# A minibinder against a Maritimibacter GNAT acetyltransferase

The surface covered by the binder on this GNAT family acetyltransferase from Maritimibacter was largely helical: a tryptophan beside a patch of threonines and small nonpolar residues, bordered by arginines. All structures and outcomes here were computed, and none was measured in an assay.

Target sequence: MRVTRARPWETTVLARILWDFGGEAAWLPRVRTRTEEARLIRRMVRRGWVHVARRGARVVGFIAAGEGEIHALYLLPEARGQGIGQALIAHAQARSPRLGLWAHAANHPARRFYAAAGFRPVSVGASNDERLTEIRFEWEGAA

Starting binder, 65 residues: MTKEELYKKFKGSKALRKMKKKLKKMGFSEEELLEIADVLLAKGDKMTPEEFKILLAVQEILFPD

This is the structural model for those sequences.
Amino acid sequence: MRVTRARPWETTVLARILWDFGGEAAWLPRVRTRTEEARLIRRMVRRGWVHVARRGARVVGFIAAGEGEIHALYLLPEARGQGIGQALIAHAQARSPRLGLWAHAANHPARRFYAAAGFRPVSVGASNDERLTEIRFEWEGAA
Amino acid sequence: MTKEELYKKFKGSKALRKMKKKLKKMGFSEEELLEIADVLLAKGDKMTPEEFKILLAVQEILFPD
């Protein structure tokens, strides 16, 4: 398993991973089309923010992190629980002295994951397109 | 040829512009273009250079910037 920068031709597989997560999450309304989500991911790929976890030629997960913010972290279901998410977030932690993110309060696996990665919950909000409660998580690297 | 080498070969090429025009004439919806990309990407290492050119053309139609 390798973590490398997402390539321009990989945008649609990343969008598929995100889209499939939306289909799994009963608490999450769909507020964008599949194409609109793909375009958001394309912009982050062009900024150099996206790194992918690969198992051979297969992309099994990705992280989008830029400007001290984790914008996305998603894995295929069969890739979960195998240290891949930890590798992706460690990659981002190695590249930034501080990171923040918003996690939906209903996304309990993500909340447990970020807590285990050393992030702490610091505030609550609901200013998002889904109009759902979100928890702000923050992490600061040791010096 | 690696995908990186193919990408450098096709990016900005006349061959890629011709493929884009051909695909646009076929009248695919955005959802159909996304499905074509999914099918091609599922081939992994078995994707041919011609199929990779189609993939790039599909992505440039979907993401014109």

At the start, binder helices 1 and 4 surrounded target W9. Helix 3 lay across target T12 and V13 and offered acidic side chains to the arginines, while F63, in the binder's tail, rested among target T11, T12, A38, R39 and R42.

Every replacement was made in the binder. Each mutant was compared with the baseline, the best design up to that point, and its replacements were discarded unless it became the new baseline.

## 1. Y7->G/Q59->V

Binder Y7, in helix 1, lay against target P8 and W9. Binder Q59, in helix 4, touched the same tryptophan and hydrogen-bonded to its backbone. Relative to the baseline, the mutant was predicted to bind far worse.

It could not be placed reliably on the target. Removing an aromatic ring and an amide together probably undermined the site around target W9, and both new residues are also poorer helix formers.

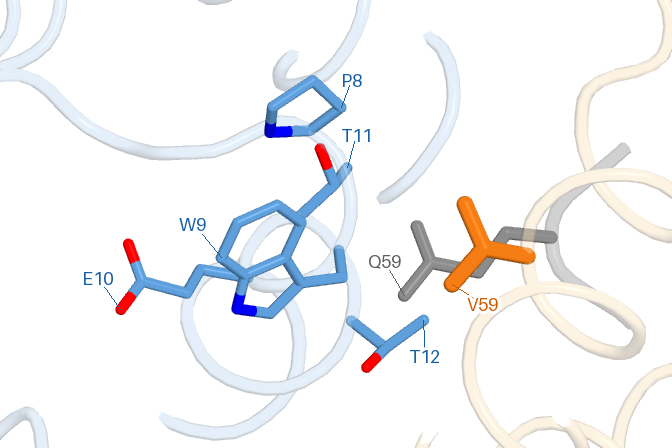
Q59->V is shown beside target P8 to T12, with the old side chain gray, the new one orange and target residues blue. Only one of the repeated predictions is pictured each time, with dashes for its possible hydrogen bonds; a bond that most other predictions lack is treated as absent in the text.

## 2. K3->H/L34->F

Binder K3, in helix 1, touched target W9, and binder L34, in helix 3, touched target T12, R34 and T35. Predicted binding improved, and the mutant became the baseline.

Both new residues kept these contacts. The phenylalanine also reached target A38, and binder E30 gained a hydrogen bond to target T35. Either the wider packing or a histidine ring beside the tryptophan could have helped.

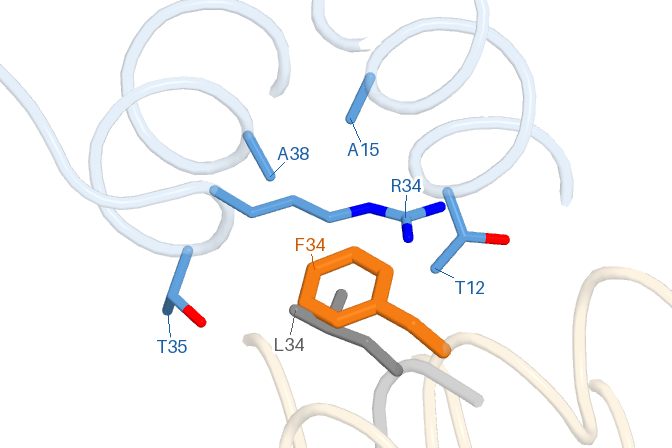
L34->F is shown among target T12, A15, R34, T35 and A38.

## 3. F34->L/D65->N

Binder F34 covered target T12, R34, T35 and A38, while the binder's terminal D65 made a backbone hydrogen bond to target R46. After the replacements, the binder was expected to bind more loosely.

Asparagine kept the backbone bond, but leucine reached only target T12 and R34, and binder E30 lost its bond to target T35. Reduced packing may have mattered here, as may the loss of a negative charge near arginines.

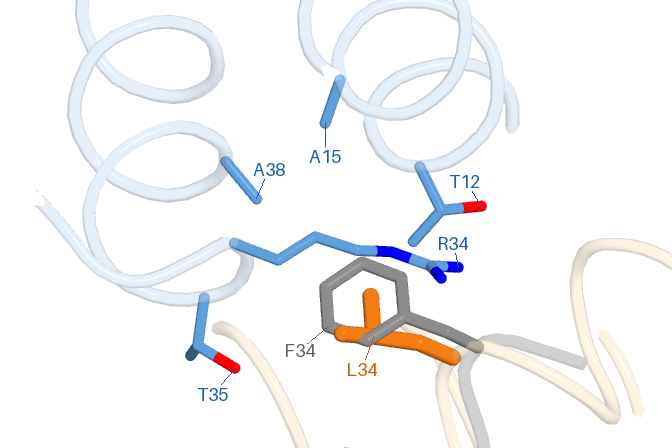
F34->L appears against target T12, A15, R34, T35 and A38.

## 4. E30->D/L41->N

In binder helix 3, E30 touched and hydrogen-bonded to target T35, and L41 rested on target V13. Computed affinity was higher than the baseline's, and both replacements were carried forward.

The shorter aspartate kept the hydrogen bond. Asparagine still touched target V13 and added a bond to target T12, suggesting that an amide suited this partly polar patch, although its contribution was not isolated. Elsewhere, binder Q59 exchanged its bond to the backbone of target W9 for bonds to those of P8 and T11, and binder D45 met target A57.

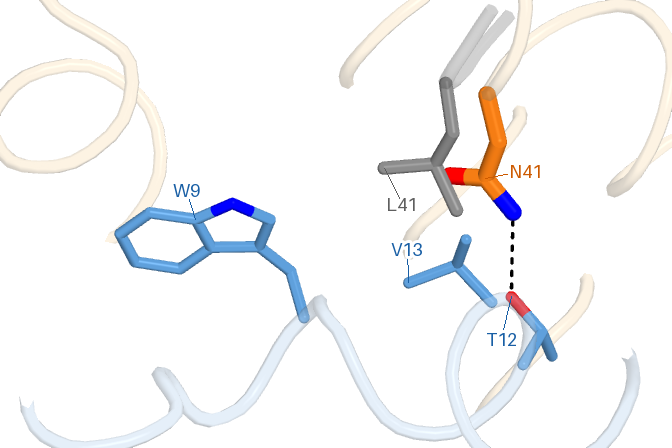
L41->N is drawn with target W9, T12 and V13.

## 5. N41->L/P64->K

Binder N41 bonded to target T12 and touched V13, whereas P64, in the binder's tail, had no consistent partner. This pair was predicted to bind far worse than the baseline.

Leucine only grazed target W9, T12 and V13, and lysine brought a positive charge up against target R39. Repulsion probably compounded the loss of the hydrogen bond.

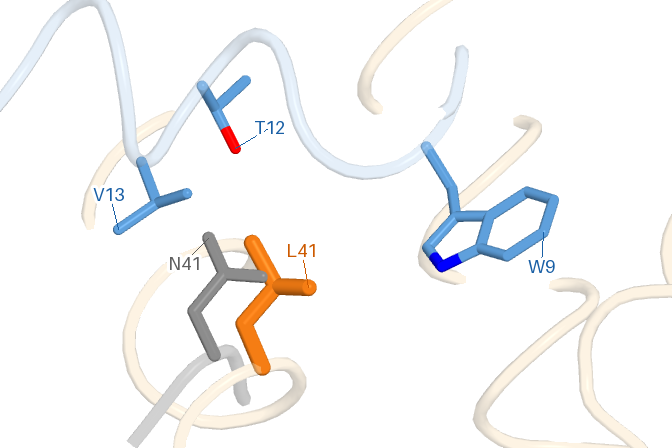
N41->L is shown near target W9, T12 and V13.

## 6. F34->E/Q59->S

Binder F34 lay over target T12, R34, T35 and A38. Binder Q59 bonded to the target backbone at P8, T11 and T12 and touched W9 and T12. Modelled binding deteriorated against the baseline.

Glutamate hydrogen-bonded to target T35 but no longer touched T12 or A38, and serine kept only the bond to target P8. The new polar contacts, including a salt bridge from binder D30 to target R39, apparently did not repay these losses.

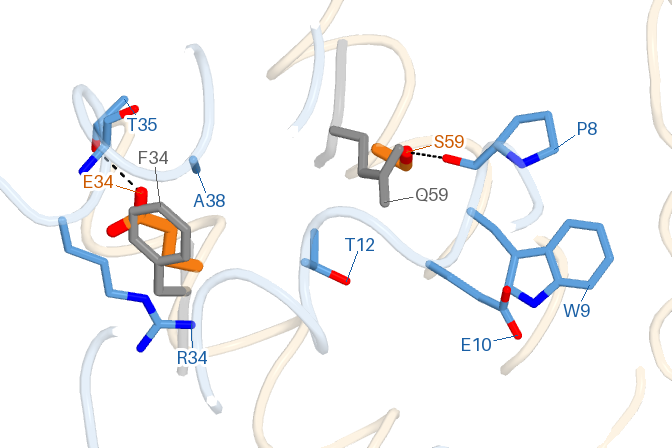
F34->E/Q59->S is shown with target P8, W9, T12, R34, T35 and A38.

## 7. N41->L/Q59->S

The amides of binder N41 and Q59 both bonded to target T12, and the glutamine also held the backbone of target P8 and T11. With both replaced, the binder was expected to bind less tightly.

Leucine touched only target V13, and serine bonded only to target P8. The thinner hydrogen-bond network was the likely cause. The decline was milder than in mutant 5, which shared N41->L, hinting that the lysine there had carried its own cost.

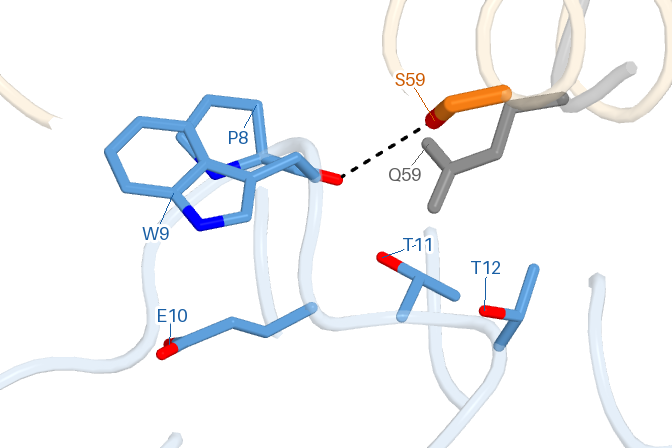
Q59->S appears alongside target P8 to T12.

## 8. E4->H/N41->W

Binder E4, in helix 1, formed a salt bridge with target R7 and touched W9, while binder N41 engaged target T12 and V13. Predicted affinity was lower than the baseline's.

Histidine stayed against target W9 but lost the salt bridge. The new tryptophan spread over target W9, E10 and V13 and still bonded to T12. Its broader contact may have been outweighed by the lost charge pair, or its bulk may itself have fitted poorly.

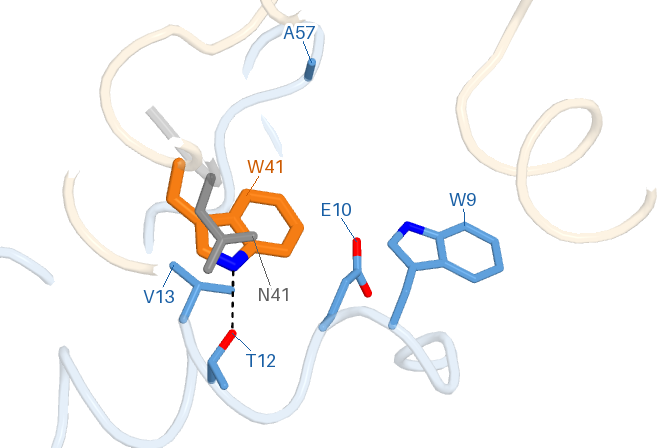
N41->W is drawn among target W9, E10, T12, V13 and A57.

## 9. E4->D/F52->Y

Binder E4 paired with target R7, and both it and binder F52, in helix 4, touched target W9. Relative to the baseline, the mutant was computed to bind far worse.

Both new residues kept those contacts, which therefore did not explain so large a fall. Elsewhere, binder D45 left target A57 and binder Q59 lost its bond to target T11. A shorter acid or an added hydroxyl may have disturbed the fit around the tryptophan.

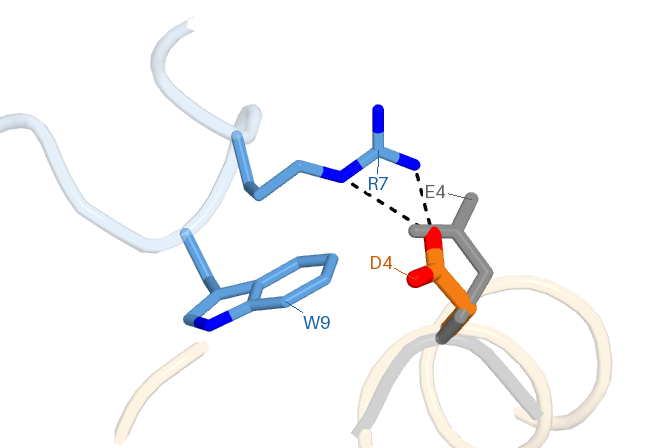
E4->D is shown beside target R7 and W9.

## 10. Q59->L/D65->G

Binder Q59 bonded to the backbone of target P8, T11 and T12, and in this baseline the backbone of binder D65 bonded to target R42. Predicted binding deteriorated sharply.

Glycine kept its backbone bond. Leucine touched target W9 and T12 but could offer no hydrogen bonds, and probably covered polar backbone groups without satisfying them. A more flexible, less acidic tail may have added to the loss.

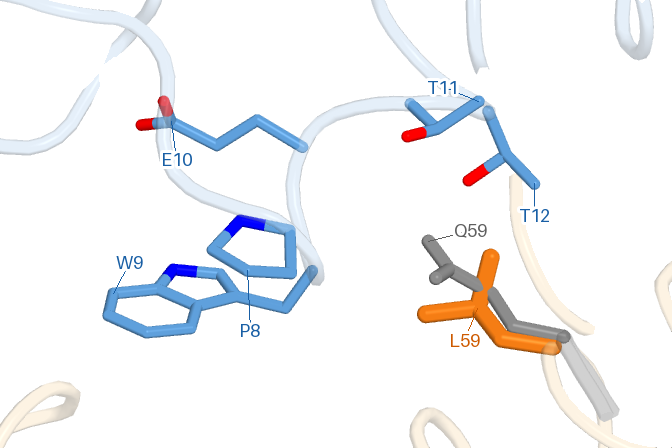
Q59->L is drawn against target P8 to T12.

## 11. F34->L/D45->E

Binder F34 contacted target T12, R34, T35 and A38, and D45, in a binder loop, touched A57 in a target loop. After these replacements, the binder was predicted to bind tighter, and it became the baseline.

Glutamate added a hydrogen bond to the backbone of target A57, plausibly through its longer reach. Leucine touched only target R34 and T35, while binder D30 traded its bond to target T35 for packing there and a salt bridge with R39. Because F34->L had accompanied a decline in mutant 3, D45->E was the likelier source of the gain, although the baseline had changed in between.

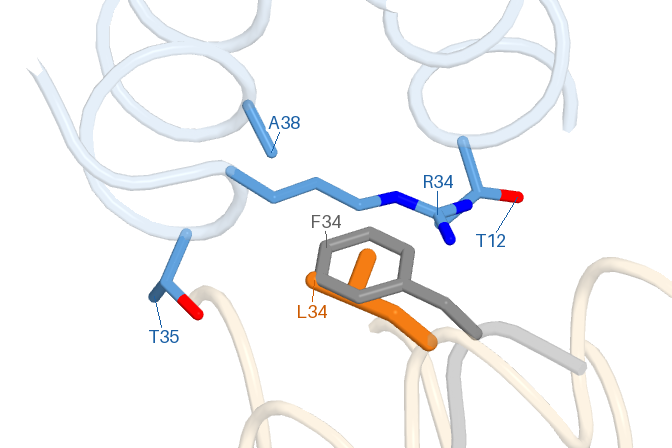
F34->L is shown with target T12, R34, T35 and A38.

## 12. D38->T/F63->Q

Binder D38, in helix 3, formed salt bridges with target R16 and R34, and binder F63 sat among target T11, T12, A38, R39 and R42. Computed affinity was far lower than the baseline's.

The binder shifted on the target. Threonine made only a hydrogen bond to target R16, and glutamine bonded to target T11 and T12 but no longer packed against the arginines. These neutral polar groups seemed poor substitutes for a bridging charge and a broad aromatic face.

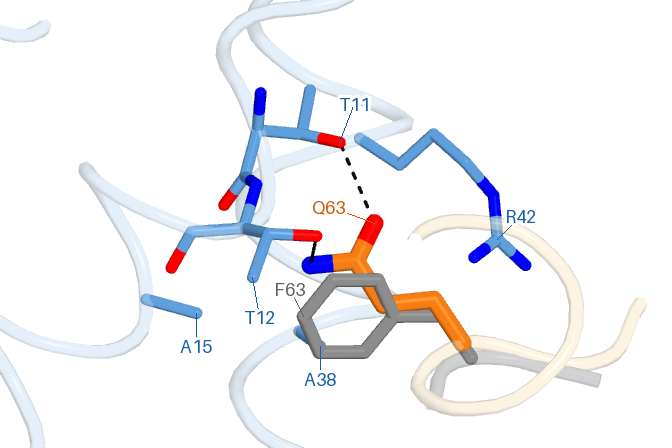
F63->Q is shown among target T11, T12, A15, A38 and R42, with the old binder superimposed on the new pose.

## 13. F52->Y/D65->Q

Binder F52 leaned on target W9, and the backbone of binder D65 bonded to target R46. Compared with the baseline, the mutant was expected to bind much worse.

Tyrosine still touched the tryptophan, but glutamine made no lasting contact. The released tail may have contributed, yet a second large decline involving F52->Y suggested that a hydroxyl was poorly tolerated there.

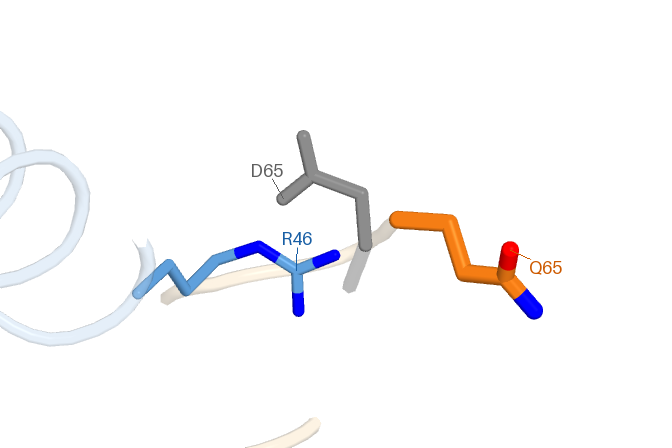
D65->Q is drawn with target R46.

## 14. L34->W/D65->Q

Binder L34 touched target R34 and T35, and binder D65 held target R46 through its backbone. Modelled binding weakened relative to the baseline.

Tryptophan extended to target T12, A15 and A38 and bonded to T35, while the glutamine backbone bonded to target R42 and R46. However, binder D30 lost its salt bridge and binder Q59 its bond to the backbone of target T12. The large ring may have gained its contacts at their expense, and the tail had also lost a charge.

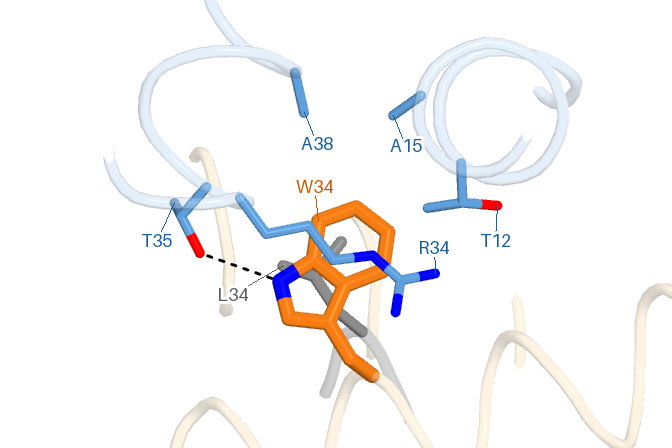
L34->W appears among target T12, A15, R34, T35 and A38.

## 15. H3->Y/L34->Y

Binder H3 lay against target W9, and binder L34 against target R34 and T35. With two tyrosines in their place, the binder was predicted to bind more loosely.

Binder Y3 kept the tryptophan contact, and binder Y34 touched target R34 and bonded to T35. Binder D30 and Q59 suffered the same losses as in mutant 14, again suggesting that a bulky hydrogen-bonding ring at position 34 disturbed other contacts. An effect of H3->Y could not be excluded.

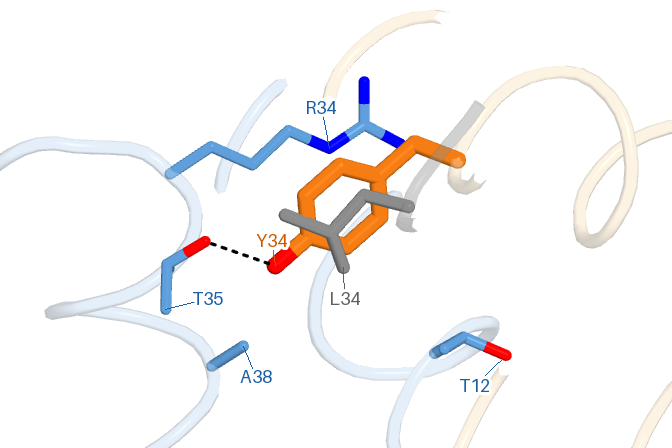
L34->Y is shown near target T12, R34, T35 and A38.

## 16. L34->S/F52->K

Binder L34 presented a nonpolar surface to target R34 and T35, as binder F52 did to target W9. Predicted affinity fell far below the baseline's.

No dependable bound arrangement emerged, so new contacts could not be assigned. The likely cause was the loss of hydrophobic packing at two separate sites, perhaps aggravated by a positive charge facing an arginine-rich surface.

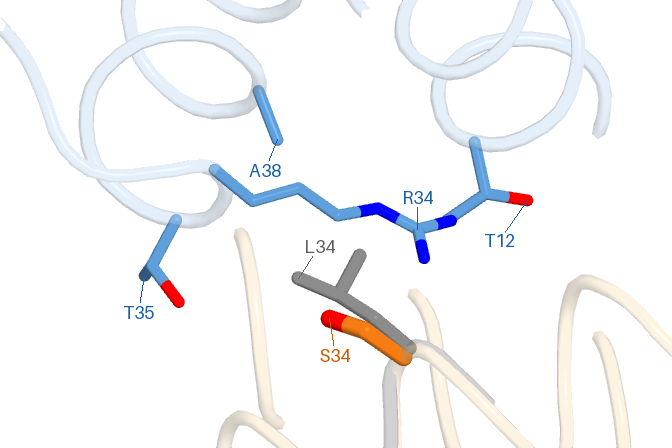
L34->S is shown with target T12, R34, T35 and A38, the mutant being superimposed on the earlier design's pose.

## 17. D30->Q/L55->M

Binder D30 touched target T35 and formed a salt bridge with R39, while binder L55, in helix 4, only brushed target W9 and T12. The mutant was computed to bind far worse than the baseline.

Glutamine reduced the salt bridge to a hydrogen bond. Methionine reached target W9, but binder L56 lost contact with that ring and binder F63 with target T12. Both the missing charge and crowding by methionine were plausible causes.

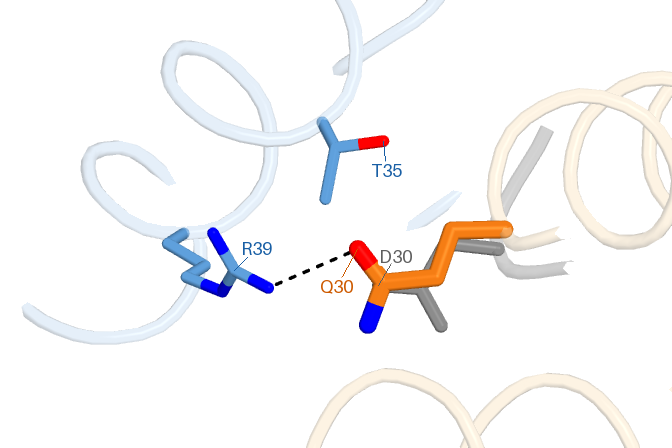
D30->Q is drawn beside target T35 and R39.

## 18. Q59->L/D65->Y

Binder Q59 bonded to the backbone of target P8 and T12 and to the T12 side chain. The backbone of binder D65 bonded to target R46. Predicted binding deteriorated greatly against the baseline.

Tyrosine made backbone bonds to target R42 and R46, and leucine again touched target W9 and T12 without hydrogen bonding. The resemblance to mutant 10, despite a very different terminal residue, pointed to Q59->L, though both mutants also removed the aspartate's charge.

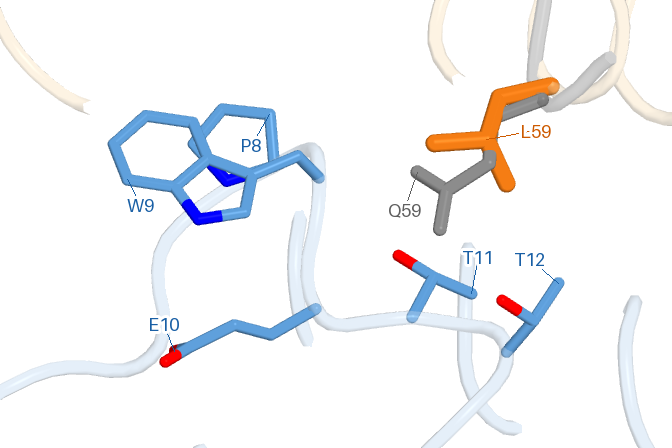
Q59->L appears next to target P8 to T12.

## 19. E45->Q/Q59->A

Binder E45 bonded to the backbone of target A57, and binder Q59 bonded to target P8 and T12 while touching W9. After the replacements, the binder was expected to hold the target more loosely.

Glutamine touched target A57 without the hydrogen bond, and alanine scarcely reached target P8. Binder E4 and L56 also lost contact with target W9. The missing bonds and looser packing probably both contributed.

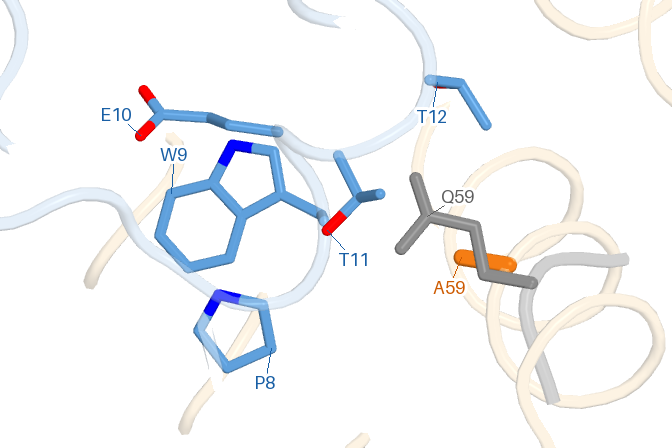
Q59->A is shown beside target P8 to T12.

## What the target favored

The best design was mutant 11, which differed from the start by K3->H/E30->D/L41->N/D45->E, position 34 having returned to leucine. It was predicted to bind far better than the starting binder, and its interface was modelled with confidence.

Final sequence: MTHEELYKKFKGSKALRKMKKKLKKMGFSDEELLEIADVLNAKGEKMTPEEFKILLAVQEILFPD

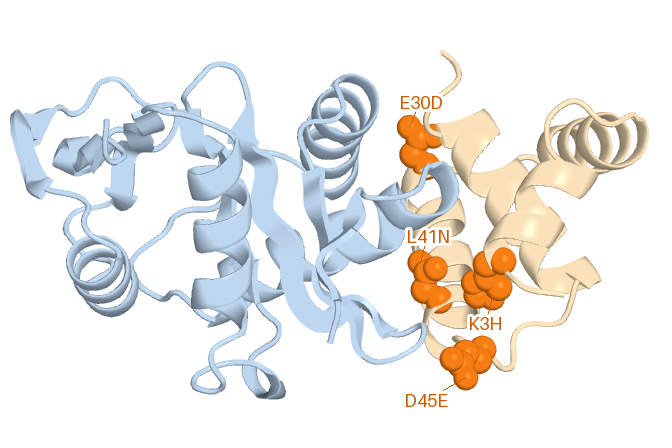
The whole final complex is shown with the target pale blue, the binder pale orange and side chains that differ from the start as orange spheres.

Because replacements came in pairs, preferences at single positions remained inferences. The predictions favored enclosing target W9 with binder H3, E4, Y7, F52 and L56, and keeping the aromatic binder F63 against the neighboring threonines and arginines. They favored amides at binder positions 41 and 59, bonding to target T12 and the nearby backbone. Every mutant lacking Q59 declined, and those with valine or leucine fell further than those with serine or alanine.

Around this center, the predictions favored acids: binder E4 facing target R7, binder D30 facing target R39, and binder D38 between target R16 and R34. They also favored binder E45 reaching the backbone of target A57, and an aspartate at the binder's terminus. Binder position 34 accepted leucine or phenylalanine, depending on context.

The predictions disfavored mutants that neutralized these acids, placed lysine beside target R39, or put tyrosine or lysine at binder position 52. Nor did they reward contact for its own sake: tryptophan at binder position 34 or 41 touched more of the target, yet both mutants were predicted to bind worse.